A minibinder against a Phytophthora DDE Tnp4 domain protein

A glutamate stands out on this target, a charged side chain among the leucines and alanines of a helical binding surface. The target is a DDE Tnp4 domain-containing protein from Phytophthora, and the binder is an 81-residue minibinder with four helices. All structures and binding effects described here are computed, and none has been measured.

Target sequence: MELGTLCMLFGVPPSTLARTLKREEEALSKALINFRPTRILWPSPTRQVELAKLIQEREPLLEYTFGFTDGKNFKVQQPSNADLQNAMYNGWLHSVFVTGTICFAADGCIIWCKHNCPGSWNDSDTSLGFRNRLLDPKYCPDPRKNVVSDSAFPCSTEMTGRILTPLKDGDLERLTPSVRSSARTLYNAITSVRQAAEWGMGSVQKVYSRLNLPLPYDPELRGLRLNNLFRMANYRVRTVGISQIRTTFSGEMEVPTHLY

Starting binder: DEEELIELVKNVRKAYDELNGDDDDDEDDNILFAGAVIYLIKLLFGDDDDDDDDEVKEIIKVAAKMFGNSKVAKIAIKILN

Backbone model:
Amino acid sequence: MELGTLCMLFGVPPSTLARTLKREEEALSKALINFRPTRILWPSPTRQVELAKLIQEREPLLEYTFGFTDGKNFKVQQPSNADLQNAMYNGWLHSVFVTGTICFAADGCIIWCKHNCPGSWNDSDTSLGFRNRLLDPKYCPDPRKNVVSDSAFPCSTEMTGRILTPLKDGDLERLTPSVRSSARTLYNAITSVRQAAEWGMGSVQKVYSRLNLPLPYDPELRGLRLNNLFRMANYRVRTVGISQIRTTFSGEMEVPTHLY
Amino acid sequence: DEEELIELVKNVRKAYDELNGDDDDDEDDNILFAGAVIYLIKLLFGDDDDDDDDEVKEIIKVAAKMFGNSKVAKIAIKILN
């Protein structure tokens, strides 16, 4: 429903409705802080095993993959004159887009995210906290557990095998011929899981069309909107069970209460 | 769960009142708040296929019930359509 139609339904000027909606977004952000069903929650080691089984049922070669990560860019509105004055007063950096890393589990829930980062940051910068969590035995005691990504993340020795990516051009030819067939089969499985996850994430963006619209120039407001949308996406997955990622890897997804 | 949604809507209203600093019992302000909550829920949860999502419909019904007002119910029906 368009804002103009809402103005007619409520009998208020557009500026009044816009101000009310902005303040309700702020109020939602405060209310969500303690609303457990929307939590962005790192899966327990036991849950990581369950999530990996969902992926393995589709791709048997991927025994320890429990999730997916993606670098995402979000458009920022061109600044108004008021935005430019506020930017000068508050020291806001000029932004055309912002970037981040979002990690999903096989059940469709967001389990880690960092967003609203300067557009000049690369996936290495935005994914650092996630990579540290993967390496921390408190959060990920099985060092075989991994996620799939379409982005090449920095590969340190300790990150070997923790973030799986599709092959780059020429990589297969660099292997000895005797292992190329096996490597091709493994990387086809990685690509299949990544493509299915991308299809599911694309469907989430269709459902939450606000993610495709330019975000506020004010960095605090756009961070608030992103956080609200990501938390509400988790709520929908946990309460309704509707997720394109979840449907891709299982048509029968329970919503365990311990995920709250 | 309906009780969790009722709690969420109550906490949204409490935070909204704190931000505005105004908590009079003006029926028109309550109708505007209720309609905007319903719109925000549909915007955040809804998909492009419109009201096929039973979760969105349930959230909107809970919000309309909490405000106990026929104007809110009529607005909710129009937003759902």

The binder's first helix lies along the target from Thr20 to Phe35, passing that glutamate, Glu24. Its second helix meets several target leucines and reaches Met232 and Arg236. Each candidate is compared with the baseline, the best design so far.

V37S/F45Y has a neutral predicted binding outlook. In the binder's second helix, Ser37 forms a hydrogen bond to target Glu24, which valine only grazes. Tyr45 still rests against target Met232 and Arg236, but loses phenylalanine's contact with Tyr235 and the backbone hydrogen bond to Arg236. Gain and loss may cancel, and neither mutation is kept.

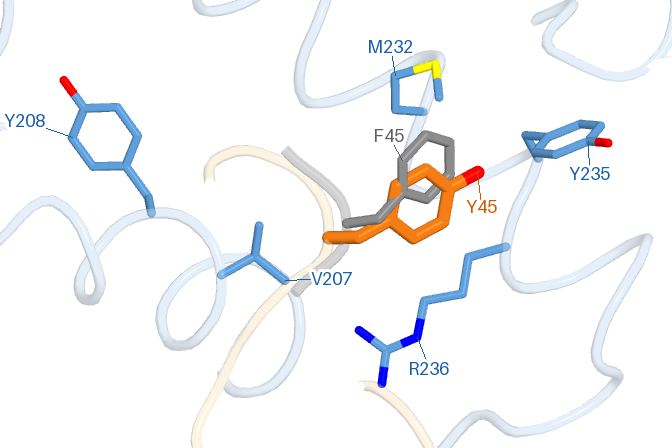
F45Y beside target Met232, Tyr235 and Arg236, with the old side chain gray, the new one orange and target residues blue. In every panel, a dashed line is a polar contact in that particular model; a bond that most other predictions lack is treated as absent in the text.

The modelled grip of the Y16L/D47I variant loosens. In the baseline, Tyr16 of the first helix lies across target Thr20, Arg23 and Glu24, while Asp47 in a binder loop touches target Val207. The variant cannot be placed reliably, so its contacts are unknown. Leucine may cover this polar patch less well than tyrosine, although the loop mutation could also be responsible.

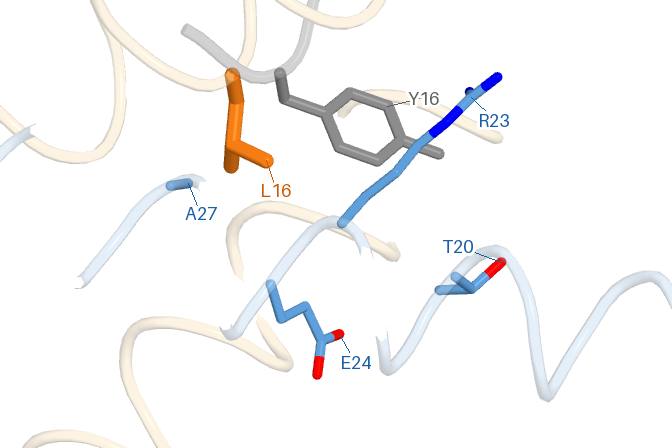
Y16L with target Thr20, Arg23, Glu24 and Ala27.

For the L19W/K78M variant, predicted binding deteriorates sharply. Binder Leu19 normally sits against target Glu26, Ala27 and Lys30, and Lys78 in the fourth helix meets target Leu9. No dependable arrangement emerges for the mutant. Tryptophan may be too bulky for the leucine's place, but its effect cannot be separated from that of removing the lysine.

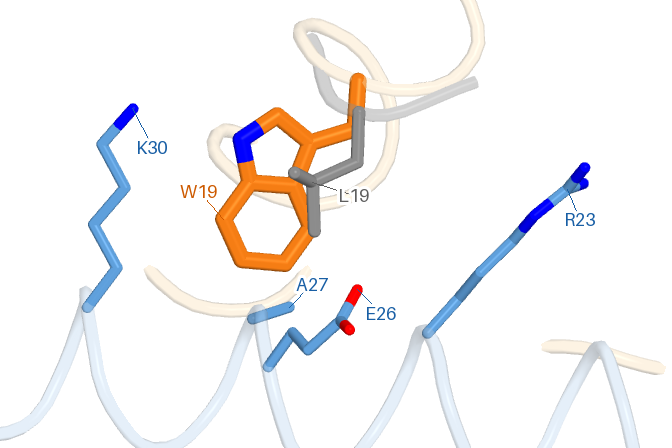
L19W with target Arg23, Glu26, Ala27 and Lys30.

The computed outlook for V37K/L43D is negative. Both positions are in the second helix, where Val37 brushes target Glu24 and Leu43 leans on target Arg210. Although the new charges look complementary to those partners, the model finds no convincing complex. One possible cost is stripping water from an aspartate placed on a largely hydrophobic helix face.

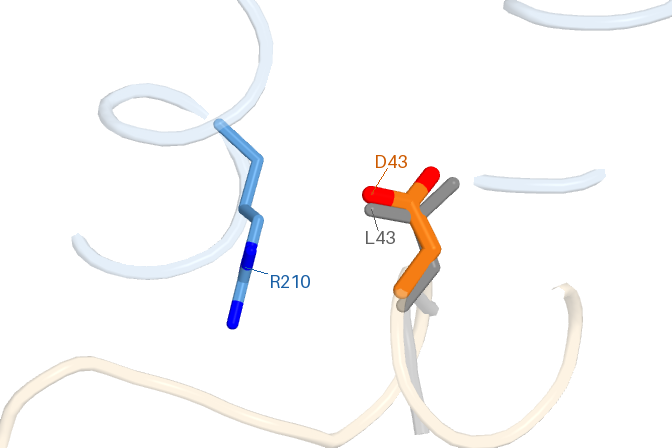
L43D beside target Arg210.

The grip of the F33R/I79T variant is predicted to tighten. Phe33 in the second helix merely rests against target Glu24, whereas Arg33 forms a salt bridge with it. In the fourth helix, the smaller Thr79 keeps isoleucine's contact with target Met1 and gives up Leu6. Binder Glu18 also gains a salt bridge to target Lys30. Pairing the glutamate is a plausible source of the gain, though neither mutation is tested alone. Both enter the baseline.

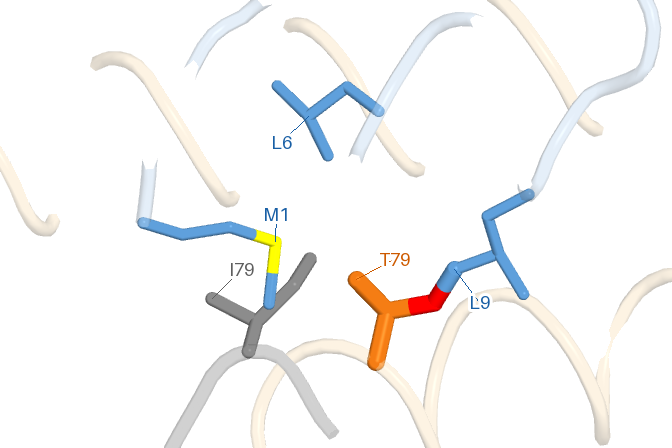
I79T with target Met1, Leu6 and Leu9.

For Y16E/D52Y, binding is expected to weaken. Binder Glu16 trades tyrosine's packing for a salt bridge to target Arg23, but brings a negative charge close to Glu24. Binder Arg33 loses its bridge to that glutamate and ends up near the like charge of target Arg23. In the loop, Tyr52 reaches target Thr5, where aspartate has no lasting partner. The disturbed charge network seems the likelier cause.

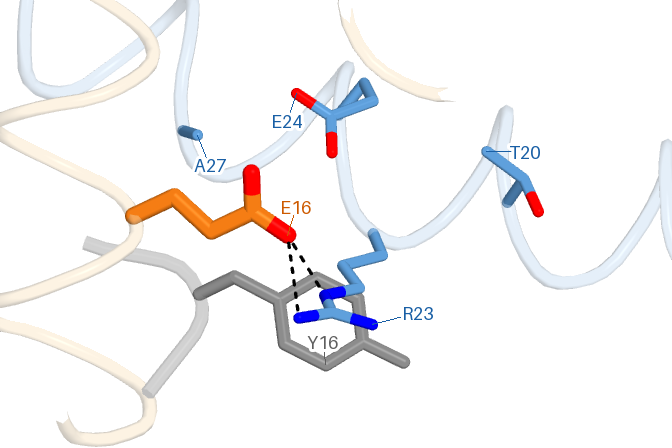
Y16E with target Thr20, Arg23, Glu24 and Ala27.

V12I/G35E has an unfavorable predicted outlook. Binder Val12 nestles among target Ala27, Leu28 and Ala31, while the larger isoleucine touches only Leu28. Binder Glu35 presses against target Phe10, which glycine hardly reaches, and binder Leu32 loses its contact with that ring. A poorer fit in the first helix or a charge against an aromatic surface could each explain the decline.

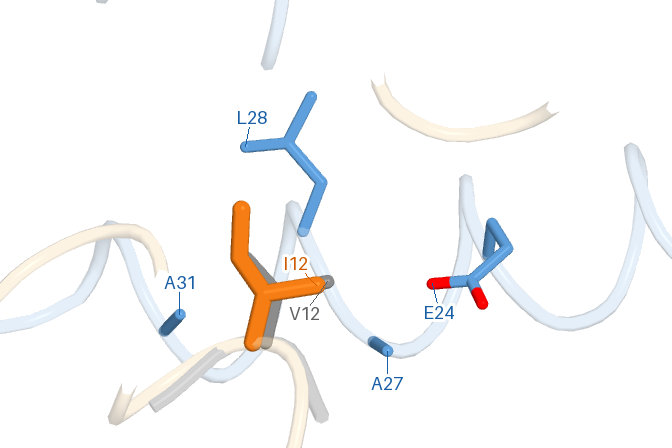
V12I with target Ala27, Leu28 and Ala31.

The modelled grip of D52E/L80A neither tightens nor loosens. Unlike the shorter aspartate, binder Glu52 reaches target Met1 and hydrogen bonds to Thr5. Position 80 in the fourth helix has no steady partner as leucine or alanine. The added contacts bring no evident benefit, and the baseline stands.

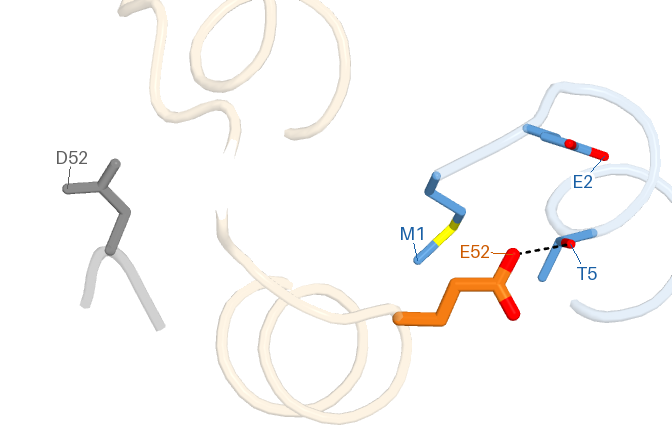
D52E near target Met1, Glu2 and Thr5, with the old binder laid onto the new pose.

For A15F/L44W, predicted binding deteriorates. Binder Phe15 adds target Ala31 to alanine's contacts with Ala27 and Lys30. Trp44 in the second helix spreads to target Leu28 and Val207 but leaves Leu229. Meanwhile, binder Val12 and Tyr16 each lose some packing, and Glu18 loses its salt bridge to target Lys30. The added bulk may be pushing neighboring side chains out of place.

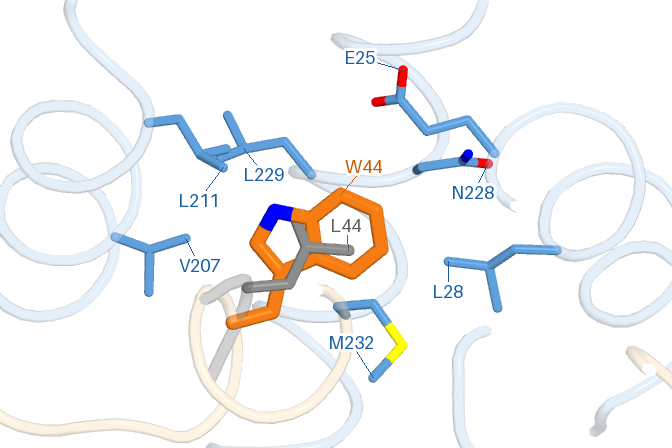
L44W among target Leu28, Val207, Leu211, Asn228, Leu229 and Met232.

The computed outlook for I38A/F67A is neutral. These positions, in the second and third helices, make no persistent target contact before or after mutation, which may explain the tolerance. Binder Phe45 loses its backbone hydrogen bond to target Arg236 without apparent cost. The alanines are not carried forward.

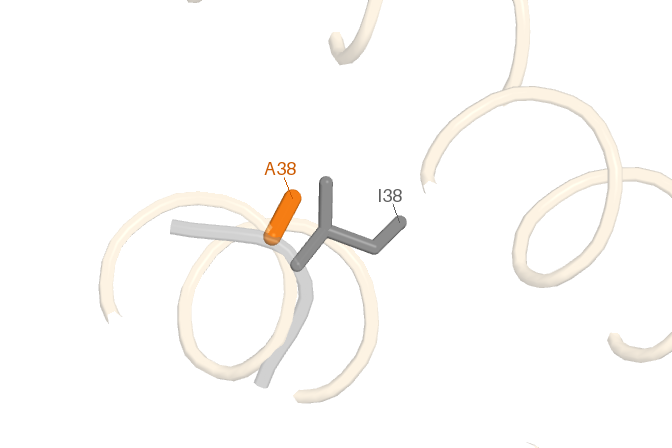
I38A, with no target residue close enough to be drawn.

The predicted grip of E4Q/D52E stays about the same. Gln4 in the first helix touches target Pro37 just as glutamate does, suggesting that charge matters little there. Binder Glu52 finds no stable partner this time, so its earlier hydrogen bond to target Thr5 looks unreliable.

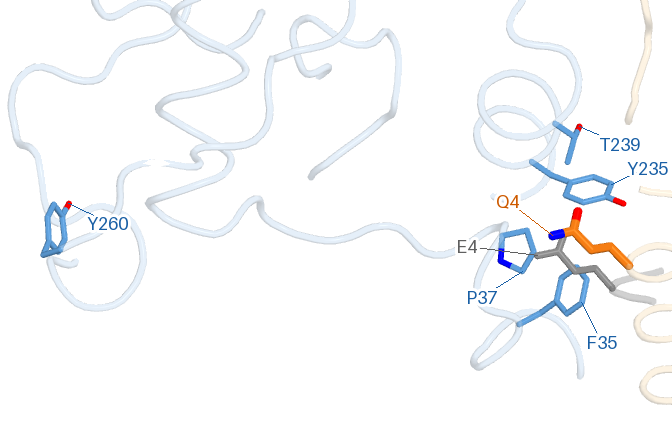
E4Q with target Phe35, Pro37 and Tyr235.

For E4Y/V37R, binding is expected to persist essentially unchanged. Binder Tyr4 extends beyond target Pro37 to Phe35, Tyr235 and Leu259. Binder Arg37 adds a salt bridge to valine's contact with target Glu24, but binder Arg33 loses its own, and some packing elsewhere disappears. The arginines seem to substitute for one another, and neither mutation is retained.

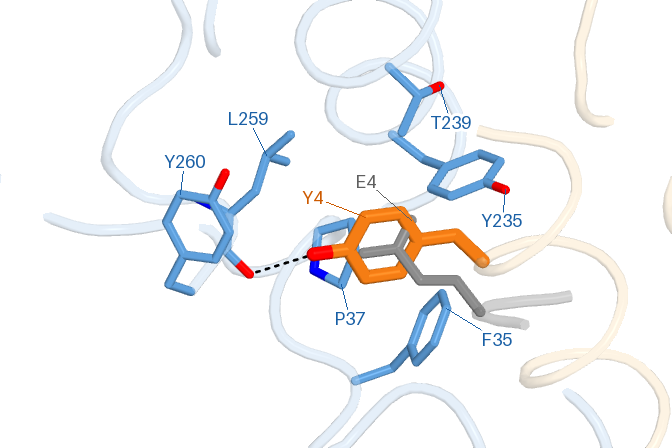
E4Y with target Phe35, Pro37, Tyr235 and Leu259.

V37F/F45L has a positive predicted outlook. Binder Leu45 drops phenylalanine's contact with target Tyr235 but keeps Met232 and Arg236, including the backbone hydrogen bond. Binder Phe37 only skims target Glu24 and Leu28. Elsewhere, binder Leu43 gains a backbone hydrogen bond to target Arg210 and contact with Arg225, while binder Asp48 loses a salt bridge to target Lys206. The second helix may be settling better, though the credit cannot be divided. Both mutations join the baseline.

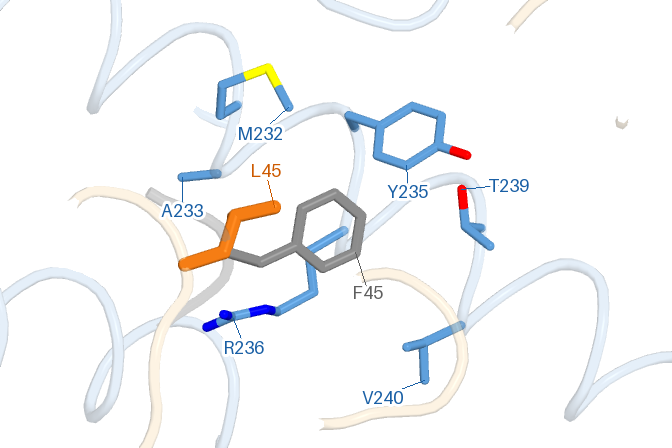
F45L with target Met232, Tyr235 and Arg236.

The computed grip of L32I/L44A loosens. Binder Ile32 retains target Val12 and Thr20 but misses Phe10, which leucine reaches. Binder Ala44 touches target Met232 in place of Asn228 and Leu229, and binder Leu40 slips off target Leu28. Leucine's length and branching may suit both sites, though either mutation could dominate the loss.

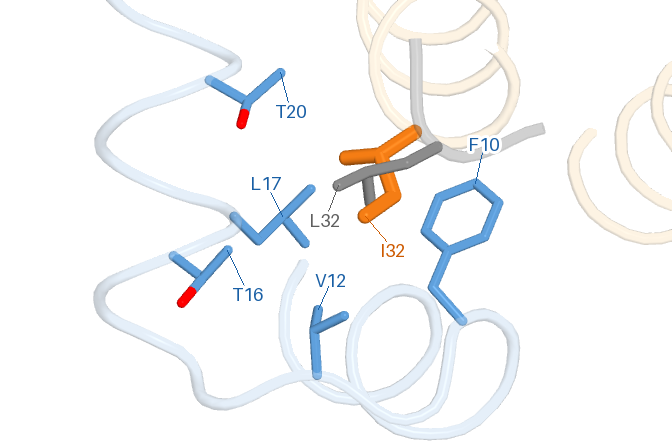
L32I with target Phe10, Val12 and Thr20.

For E4L/A15Y, predicted binding holds roughly level. Binder Leu4 rests on target Phe35, as glutamate does in this baseline. Binder Tyr15 reaches past Ala27 to target Lys30 and Ala31, but binder Val12 loses its contact with Ala31. Packing appears to be redistributed without net gain, and the baseline remains.

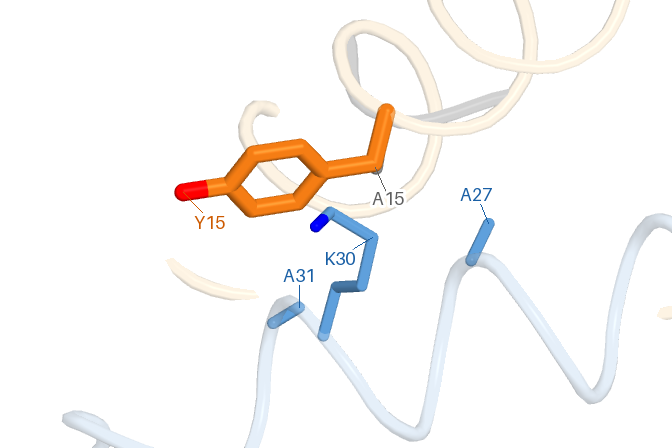
A15Y with target Ala27, Lys30 and Ala31.

The modelled outlook for A15Y/I75V is neutral. Binder Tyr15 again takes over target Ala31 from binder Val12, while position 75 in the fourth helix has no lasting contact in either form. This repeated tolerance of a ring at position 15 hints that tryptophan is the liability in A15F/L44W, although the ring and the baseline differ. Neither mutation is adopted.

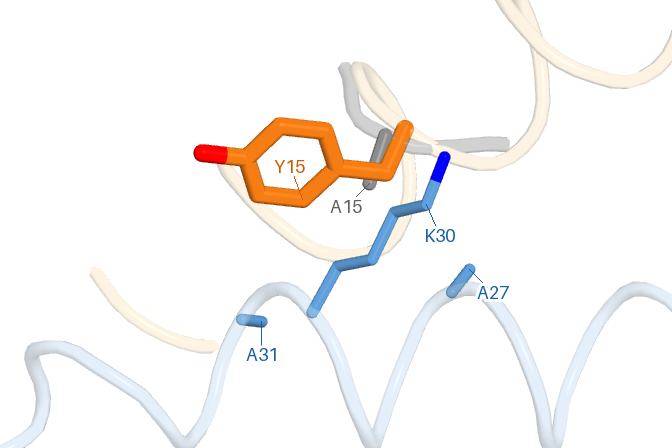
A15Y beside target Ala27, Lys30 and Ala31.

The best design overall carries F33R/V37F/F45L/I79T and is predicted to bind far better than the starting binder.

Final binder: DEEELIELVKNVRKAYDELNGDDDDDEDDNILRAGAFIYLIKLLLGDDDDDDDDEVKEIIKVAAKMFGNSKVAKIAIKTLN

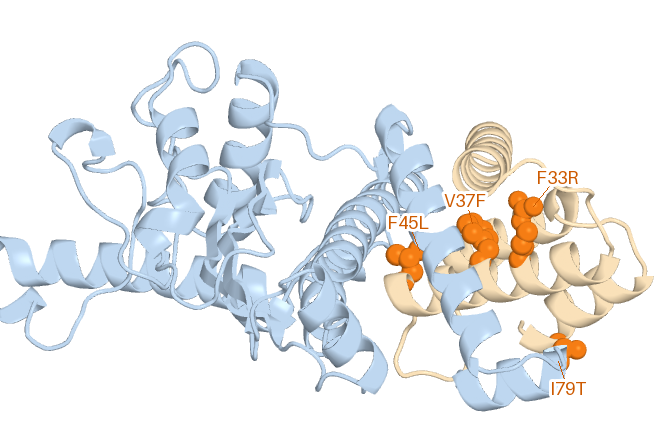
The whole final complex, with the target pale blue, the binder pale orange and side chains that differ from the start as orange spheres.

The predictions favor a binder whose first two helices present a closely fitted hydrophobic face. On the first, Leu8, Val12, Tyr16 and Leu19 follow the target from Arg23 to Phe35. On the second, Leu32 covers target Phe10, Tyr39 and Leu40 meet the target's leucines, and leucines at 43, 44 and 45 lie against the target stretch from Arg225 to Arg236. The favored design also gives target Glu24 a positive partner in Arg33, carries Phe37 together with Leu45, and sets acidic binder residues 47, 53 and 55 against target Lys206 and Arg236.

Binder positions 4 and 37 appear to accept varied side chains, and position 15 accepts tyrosine, but extra contacts at 4, 15 or 52 bring no predicted gain. Because every mutation comes paired with another, the cautions are provisional. The predictions argue against replacing Tyr16, especially with an acid beside target Glu24, against enlarging Val12 or Leu19, and against acids at binder positions 35 and 43. They favor keeping leucine at 32 and at 44, where both a much larger and a much smaller side chain accompany weaker computed binding.